Researcher: The target is a recombinase family protein from uncultured Vagococcus sp., possibly a single domain of it: MTVFGYARKDYPSQIAIQLNKLMTYNCEKVFVENQSFNEESELKEVLGELRQKDVLVVDSLAVFGKRIKKLTELLKMLEKRQIRLISVTEALDTMEPWSFATTAEVLCSVDSECQSQYTKERLAISKSNGQHLGRPTIKRQTIEEIQRLHHQHKLNYREISLACGVSLGSVHKYISYDLAQESQ

The starting design is a 64-residue minibinder: HRLSIEERLELARREARRALAADPDADRSPPTFKLTPRGVRVEHNGSPSNKRAAYRGLLVLLRQ

The two are predicted to dock like this:
């Protein structure tokens, strides 16, 4: 019986937090994905080293980066191979009985988190590819005014929102927007 | 200043050696680190000192 750890750098949580949790399980081998959210090269390697009655430990089911269909396929494969899965955040241990409702709730929560992360990754890729999705939806003049009011006049976010005619969400978004990186 | 792959591995190995040296009962076999194209791996011998050394070294590798 060998205990393996699998983690993903800074998803769903900071890697140091994930490793602190894994440390309590005496993981002899730890594999860490250090690339994009949907990368799984280290997962394939750990699955190739796992044997019957081995243990796989993760911080959360979300580390697999899999939507519910593929996540379910992975869980079925681990069960068929008699590999114990422990997921710390969900308090999941496949050697313990599961309620149907609790299992469904956990899987839906993980799927929602995965969908949210895919959306974030797709938006980031579109931005880097110059598809203009990364351009501000409000005028540059307004962004400059938001930052000027905050920096020079010390207005709070609500005051800036009223003065510029934009939502509080837009103020929060654009107060930290780096105009120097964009054009200067 | 950017570090090469070999320099990063050496920093991780140095951190692991410091952790082992701090424990007079530590096994002298250091943990093994590997950089892959898309990830990082560590293997330790299961002793408490080796595990601590492995995790400290792994964190050094992942801070880049």
């Amino acid at each position: 019986m060998t205990v393996f750890g699998y983690a993903r750098k800074d998803y769903p949580s900071q890697i140091a937090i994930q490793l602190n949790k894994l440390m309590t399980y005496n993981c002899e081998k730890v594999f860490v994905e250090n690339q994009s959210f949907n990368e799984e090269s280290e997962l394939k390697e750990v699955l190739g080293e796992l044997r019957q009655k081995d243990v796989l430990v993760v911080d959360s089911l979300a580390v697999f980066g899999k939507r519910i269909k593929k996540l379910t396929e992975l869980l079925k494969m681990l069960e068929k191979r008699q590999i114990r899965l422990i997921s710390v955040t969900e308090a999941l241990d496949t050697m313990e009985p599961w309620s149907f409702a609790t299992t469904a709730e956990v899987l839906c929560s993980v799927d929602s988190e995965c969908q949210s992360q895919y959306t974030k990754e797709r938006l980031a890729i579109s931005k880097s590819n110059g598809q203009h999705l990364g351009r501000p939806t409000i005028k540059r003049q307004t962004i400059e005014e938001i930052q000027r009011l905050h920096h020079q006049h010390k207005l709070n976010y609500r005051e800036i929102s009223l003065a510029c005619g934009v939502s509080l969400g837009s103020v929060h978004k654009y107060i930290s927007y780096d105009l120097a990186q964009e054009s200067q | 200043h950017r570090l090469s792959i070999e320099e990063r591995l050496e920093l991780a190995r140095r951190e692991a050696r410091r952790a082992l040296a701090a424990d007079p009962d530590a096994d002298r076999s250091p943990p093994t680190f590997k950089l892959t194209p898309r990830g990082v791996r560590v293997e330790h011998n299961g002793s408490p000192s080796n595990k601590r050394a492995a995790y400290r070294g792994l964190l050094v590798l992942l801070r880049q």

Where does it sit?

Modeller: Its second strand pairs with the target strand around Val30 and Val32. Its second helix covers a hydrophobic patch that includes target Ile15, Leu19 and Met23, while binder Arg38 and Arg41 reach target glutamates. Every structure and outcome here is computed, and none is measured. Each trial is compared with the baseline, the best design so far.

Researcher: Does p.Val40Gln + p.His44Tyr weaken or strengthen the binder's grip?

Modeller: It weakens the predicted grip greatly. Binder Val40 and His44 hold opposite ends of the strand pairing, through backbone hydrogen bonds to target Val32 and Glu28. The variant has no reliable placement, so I cannot tell whether the polar glutamine, the larger tyrosine or both are responsible.

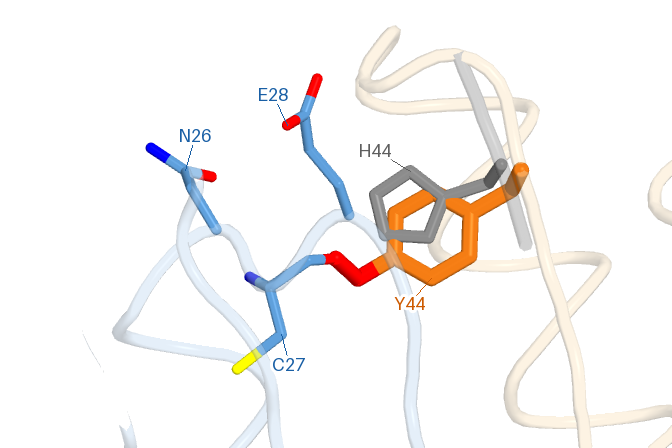
The binder's p.His44Tyr near target Asn26, Cys27 and Glu28, with the old side chain gray, the new one orange and target residues blue. These views use one predicted model apiece and draw its polar contacts as dashes; the text counts only contacts that most of the models share.

Researcher: True or false: p.Arg38Gln favors binding.

Modeller: False; predicted binding is about the same. Glutamine in this binder loop keeps the backbone hydrogen bond to target Asn34 and the contacts with Gln35, Glu39 and Ser41. It loses the salt bridge to Glu39, which therefore seems dispensable. Arg38 stays for now.

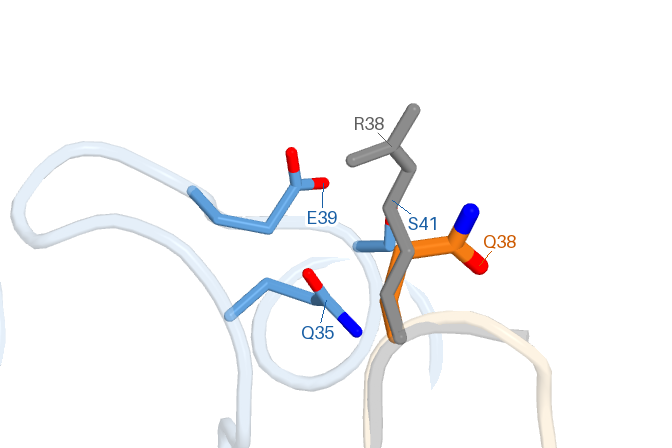
The binder's p.Arg38Gln with target Gln35, Glu39 and Ser41.

Researcher: Does p.Val42Pro + p.Glu43Ser favor binding or disfavor it?

Modeller: It strongly disfavors binding in the model. In the baseline strand, Val42 touches target Val30 and pairs with its backbone, while Glu43 lies against target Lys29. The variant finds no dependable pose. Proline lacks the amide hydrogen that strand pairing uses, making it a plausible cause, though the serine is not tested separately.

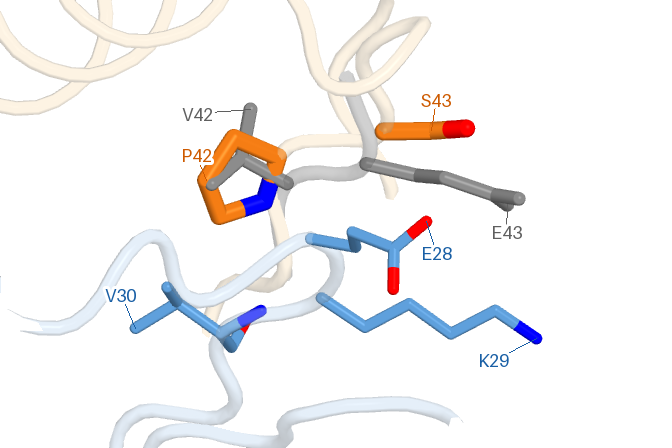
The binder's p.Val42Pro + p.Glu43Ser, laid onto the earlier pose, with target Glu28, Lys29 and Val30.

Researcher: Does p.Gln64Ile compromise recognition of the target?

Modeller: No, predicted recognition is essentially unaffected. The binder's terminal glutamine only grazes target Lys9, and isoleucine makes no lasting contact. A hydrophobic side chain apparently finds little to cover here, and the baseline stands.

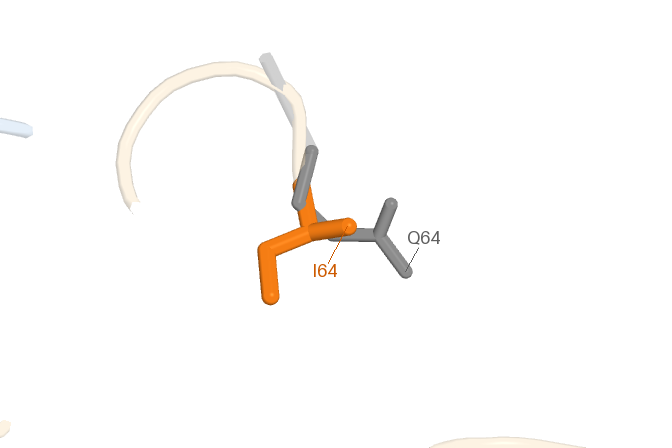
The binder's p.Gln64Ile, with no target residue near enough to draw.

Researcher: Is p.Ala19Val bad news for binding?

Modeller: No, good news: predicted binding rises, and Val19 joins the baseline. This position is in the binder's first helix, where neither residue makes sustained contact with the target. Elsewhere, binder Arg41 fits less closely against target Glu42 but keeps the salt bridge. The contacts do not explain the gain; better packing within the binder is only a guess.

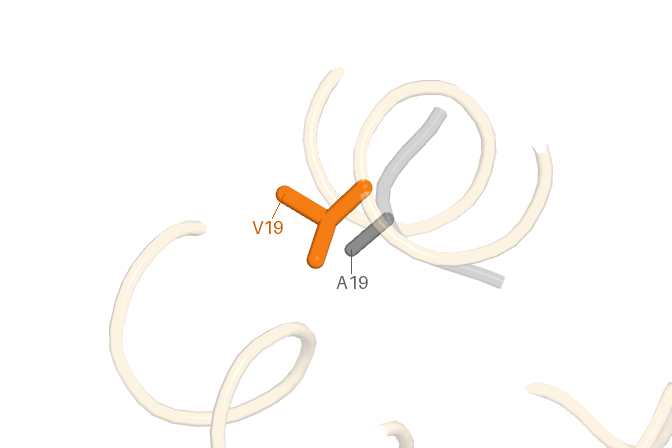
The binder's p.Ala19Val, with no target residue close enough to show.

Researcher: Is the grip weaker or stronger with p.His44Lys + p.Leu62His?

Modeller: Much weaker, by prediction. Binder His44 normally contacts target Cys27 and Glu28, while Leu62, on the second helix, nestles against target Ile15, Val32 and Asn34. The variant cannot be placed with confidence. A polar histidine may suit that largely hydrophobic spot poorly, but the lysine could also contribute.

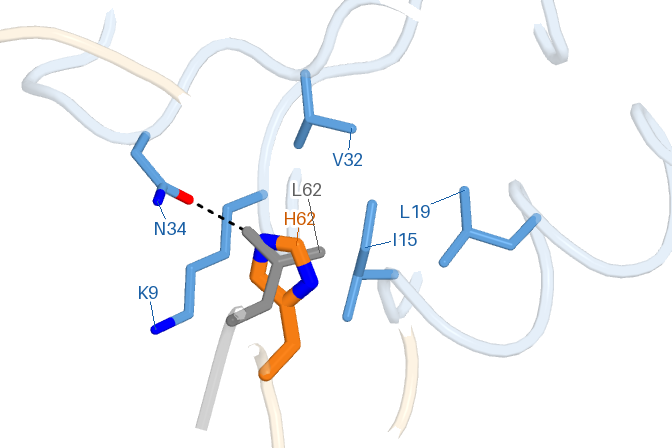
The binder's p.Leu62His with target Lys9, Ile15, Leu19, Val32 and Asn34.

Researcher: True or false: relative to the baseline, p.Gly46Arg favors binding.

Modeller: False; computed binding hardly changes. The binder's loop glycine has no regular partner on the target, whereas arginine reaches target Glu28 and forms a salt bridge. An exposed ion pair may barely repay the cost of shedding water and fixing a flexible side chain. Gly46 stays.

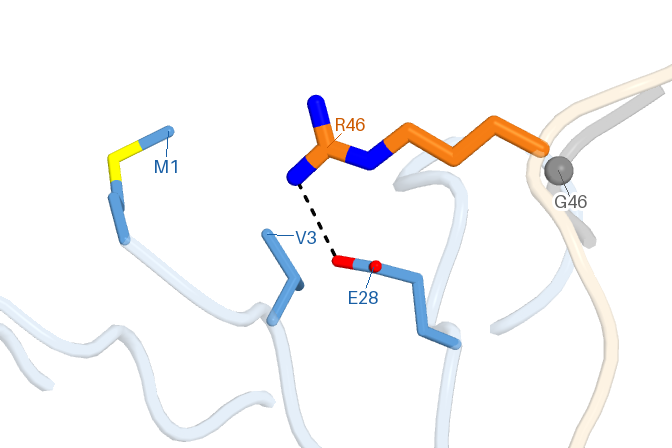
The binder's p.Gly46Arg with target Met1, Val3 and Glu28.

Researcher: Would p.Val40Asp + p.Arg41Asn + p.Leu62Phe favor or disfavor binding?

Modeller: It is predicted to disfavor binding heavily. In the baseline, Val40 and Leu62 both touch target Val32, and Arg41 forms salt bridges with target Glu42 and Glu45. No trustworthy pose emerges for the variant. A charge beside Val32, the lost arginine and crowding by phenylalanine are all possible causes.

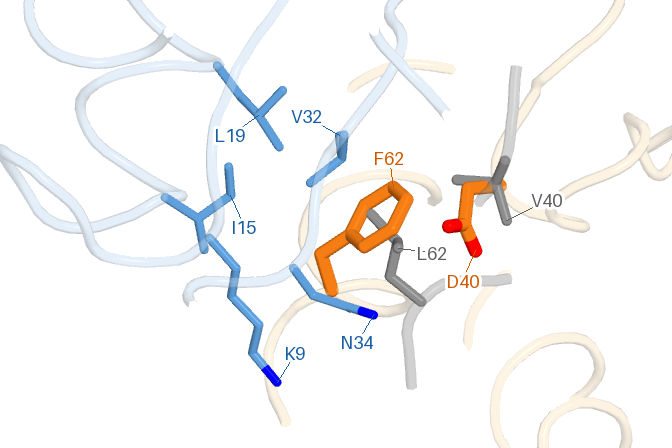
The binder's p.Leu62Phe and p.Val40Asp with target Lys9, Ile15, Leu19, Val32 and Asn34.

Researcher: Is recognition compromised by p.Val40Ala + p.Lys51Met?

Modeller: No, modelled recognition improves, and both mutations enter the baseline. Binder Ala40 gives up side-chain contact with target Val32 but keeps the backbone pairing. On the second helix, Met51 loses lysine's hydrogen bond to the backbone of target Met23, stays against that residue and also reaches Asn26.

Binder Tyr55 gains a hydrogen bond to the backbone of target Cys27, and Arg41 closes against target Glu42 again. Binder Thr36 loses its hydrogen bond to Glu42, and Arg38 its salt bridge. The helix may settle better with an uncharged residue at 51, but neither mutation can be credited alone.

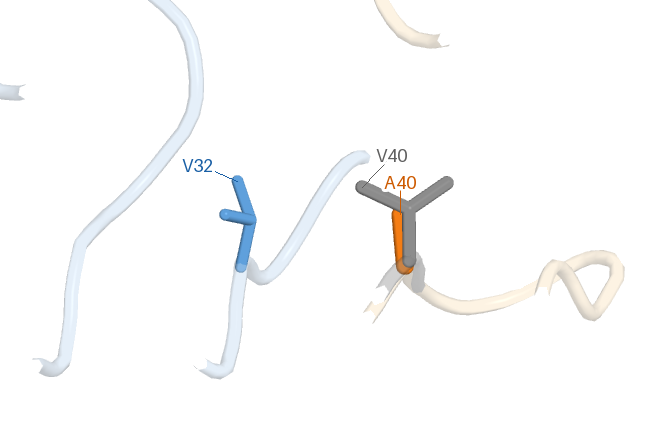
The binder's p.Val40Ala with target Val32.

Researcher: Does p.Ala40Asp + p.Val42Tyr spell trouble for binding?

Modeller: Yes, predicted binding suffers badly. These binder positions pair with target Val32 and Val30, and the variant has no convincing placement. The aspartate would bring a charge near hydrophobic side chains, and the tyrosine may be too large for the space by Val30. Either could disrupt the pairing.

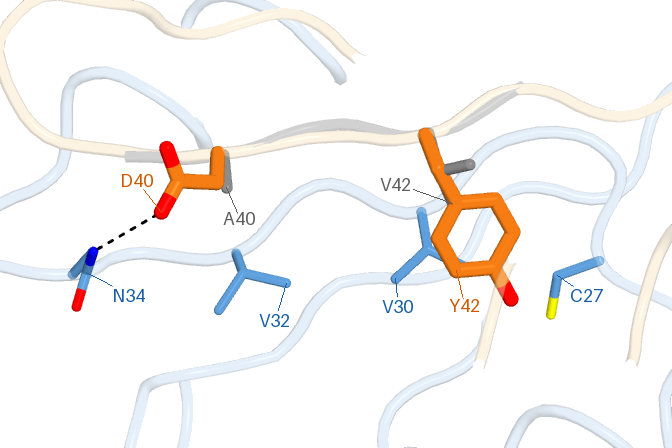
The binder's p.Val42Tyr and p.Ala40Asp with target Cys27, Val30, Val32 and Asn34.

Researcher: Does p.Arg38Asp loosen or tighten the grip?

Modeller: Neither; the computed grip is essentially unchanged, so the baseline stands. Aspartate keeps the loop's contacts and adds a hydrogen bond to target Ser41, while binder Thr36 regains its bond to target Glu42. It also puts a negative charge near target Glu39. These effects may offset each other, or this side chain may simply matter little.

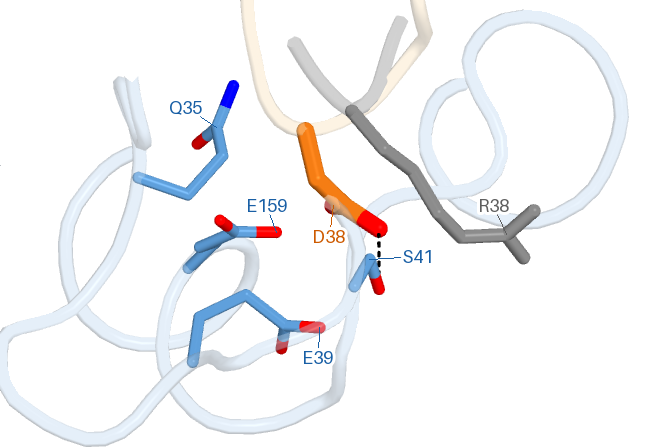
The binder's p.Arg38Asp, with the old binder laid onto the new pose, beside target Gln35, Glu39, Ser41 and Glu159.

Researcher: True or false: p.Arg38Ser + p.Glu43Phe + p.His44Asn favors binding.

Modeller: True in the prediction, and all three carry forward. Binder Ser38 keeps the backbone bond to target Asn34, trading arginine's other contacts for a hydrogen bond to Glu42. Phe43 touches target Phe31 as well as Lys29, which glutamate already reached. Asn44 preserves the pairing with target Glu28 but lets go of Cys27.

Binder Met51 now lies against target Asn26, Cys27 and Glu28, and Thr36 bonds to target Glu42. Binder Arg41 loses its salt bridge to target Glu45 and some contact with Glu42, though that salt bridge survives. The new aromatic contact is an appealing explanation, but no variant isolates it.

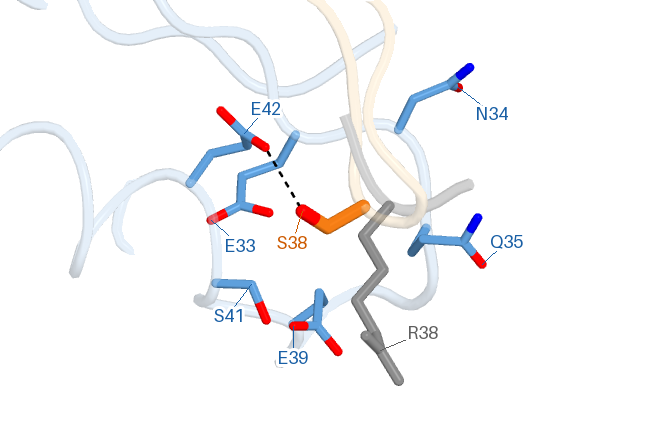
The binder's p.Arg38Ser with target Glu33, Asn34, Gln35, Glu39, Ser41 and Glu42.

Researcher: Is binding favored or disfavored by p.Arg41Met + p.Phe43Met + p.Leu62Asp?

Modeller: Sharply disfavored, according to the model. Binder Met41 touches target Lys29 and Phe31 but abandons Glu42 and Glu45, and Met43 reaches only Lys29. Asp62 retains the backbone bond to target Lys9 while losing leucine's contacts with Ile15, Val32 and Asn34. Binder Asn44 gains hydrogen bonds, but these apparently cannot offset the combined loss of hydrophobic contact and the salt bridge.

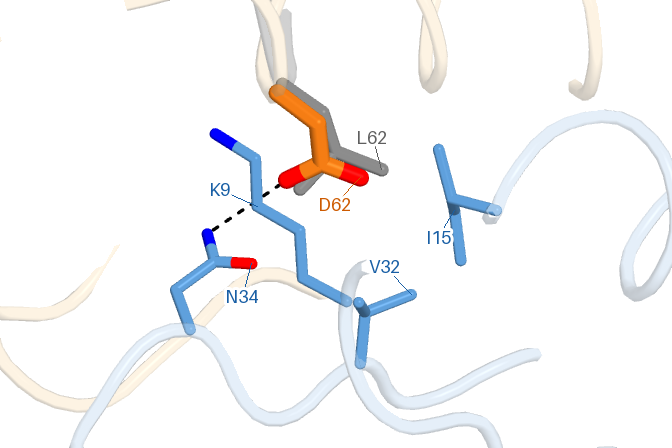
The binder's p.Leu62Asp with target Lys9, Ile15, Val32 and Asn34.

Researcher: Does p.Pro37Glu impair recognition?

Modeller: No, recognition is expected to stay about the same. Both residues in this binder loop make a backbone hydrogen bond to target Gln35, which probably explains why the side chain matters little. Pro37 remains.

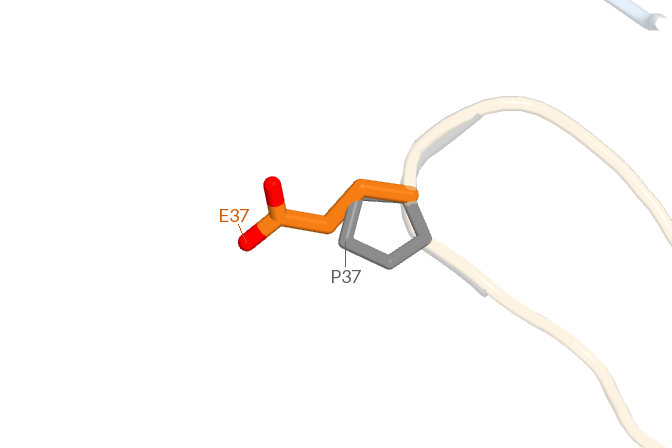
The binder's p.Pro37Glu, with the old binder laid onto the new pose and no target residue within drawing range.

Researcher: Is p.Arg41Trp + p.Met51Phe bad news for binding?

Modeller: Yes, predicted binding falls steeply. Binder Trp41 lies against target Lys29 and Phe31, without the salt bridge to Glu42. Binder Phe43 leaves those two residues for target Glu28. Phe51 touches target Met23 in place of Glu28, and binder Tyr55 loses its bond to target Cys27. The two bulky rings seem to displace useful neighbors, though their separate effects are unknown.

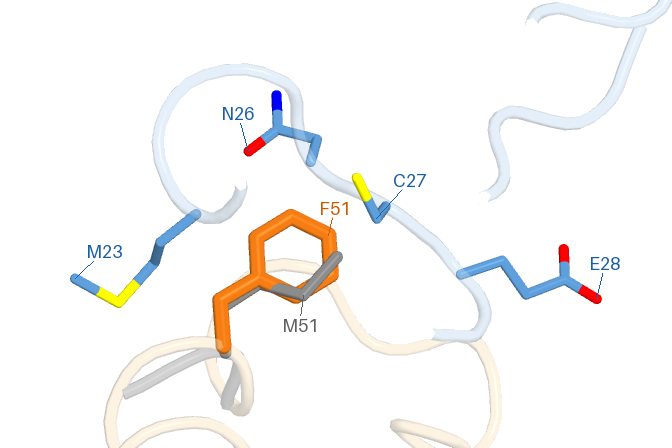
The binder's p.Met51Phe with target Met23, Asn26, Cys27 and Glu28.

Researcher: Does p.Arg41Trp + p.Tyr55Phe + p.Leu59Tyr weaken or strengthen the grip?

Modeller: It weakens the predicted grip. Binder Trp41 again forfeits the salt bridge, and Phe43 again leaves target Phe31. Phe55 keeps tyrosine's hydrophobic contacts but has no hydroxyl to bond with target Cys27. Tyr59 stays by target Ala16, exchanging Leu19 for Ile15, and binder Val42 loses side-chain contact with target Val30. Any of these could contribute.

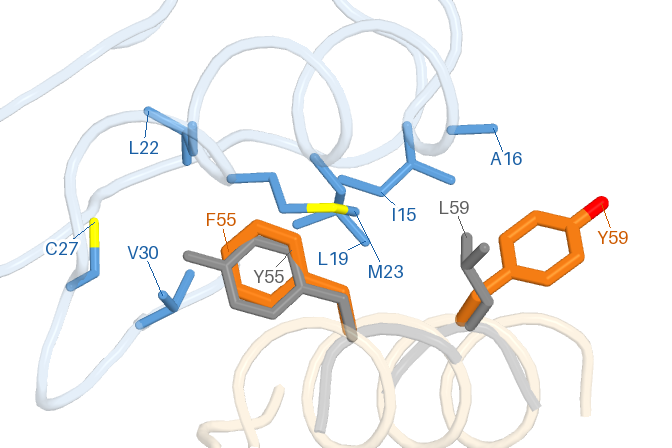
The binder's p.Tyr55Phe and p.Leu59Tyr with target Ile15, Ala16, Leu19, Leu22, Met23, Cys27 and Val30.

Researcher: Which design comes out best?

Modeller: The one carrying p.Ala19Val + p.Arg38Ser + p.Val40Ala + p.Glu43Phe + p.His44Asn + p.Lys51Met. It is predicted to bind far better than the start, with a confidently modelled interface: HRLSIEERLELARREARRVLAADPDADRSPPTFKLTPSGARVFNNGSPSNMRAAYRGLLVLLRQ

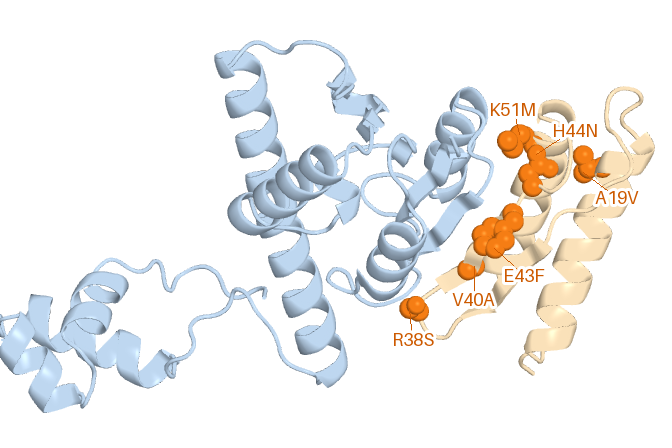
The final complex, with the target pale blue, the binder pale orange and side chains that differ from the start as orange spheres.

Researcher: What does this target want from a binder?

Modeller: The predictions favor backbone pairing from binder positions 38, 40, 42 and 44 to target Asn34, Val32, Val30 and Glu28. They favor small nonpolar residues at 40 and 42, arginine at 41 for target Glu42, and phenylalanine at 43 by target Lys29 and Phe31. Asparagine fits at 44, and 38 accepts varied polar side chains.

On the second helix, they favor methionine at 51 and Tyr55, Leu58, Leu59 and Leu62 over the hydrophobic patch, with Tyr55 also bonding to the backbone of target Cys27. Val19 helps from outside the interface, whereas an extra salt bridge from 46 adds little.

They argue against polar or charged residues at 40, proline or tyrosine at 42, a large ring at 51, and replacing Arg41 or Leu62. Those warnings all come from combined mutations, so each individual cause remains an inference.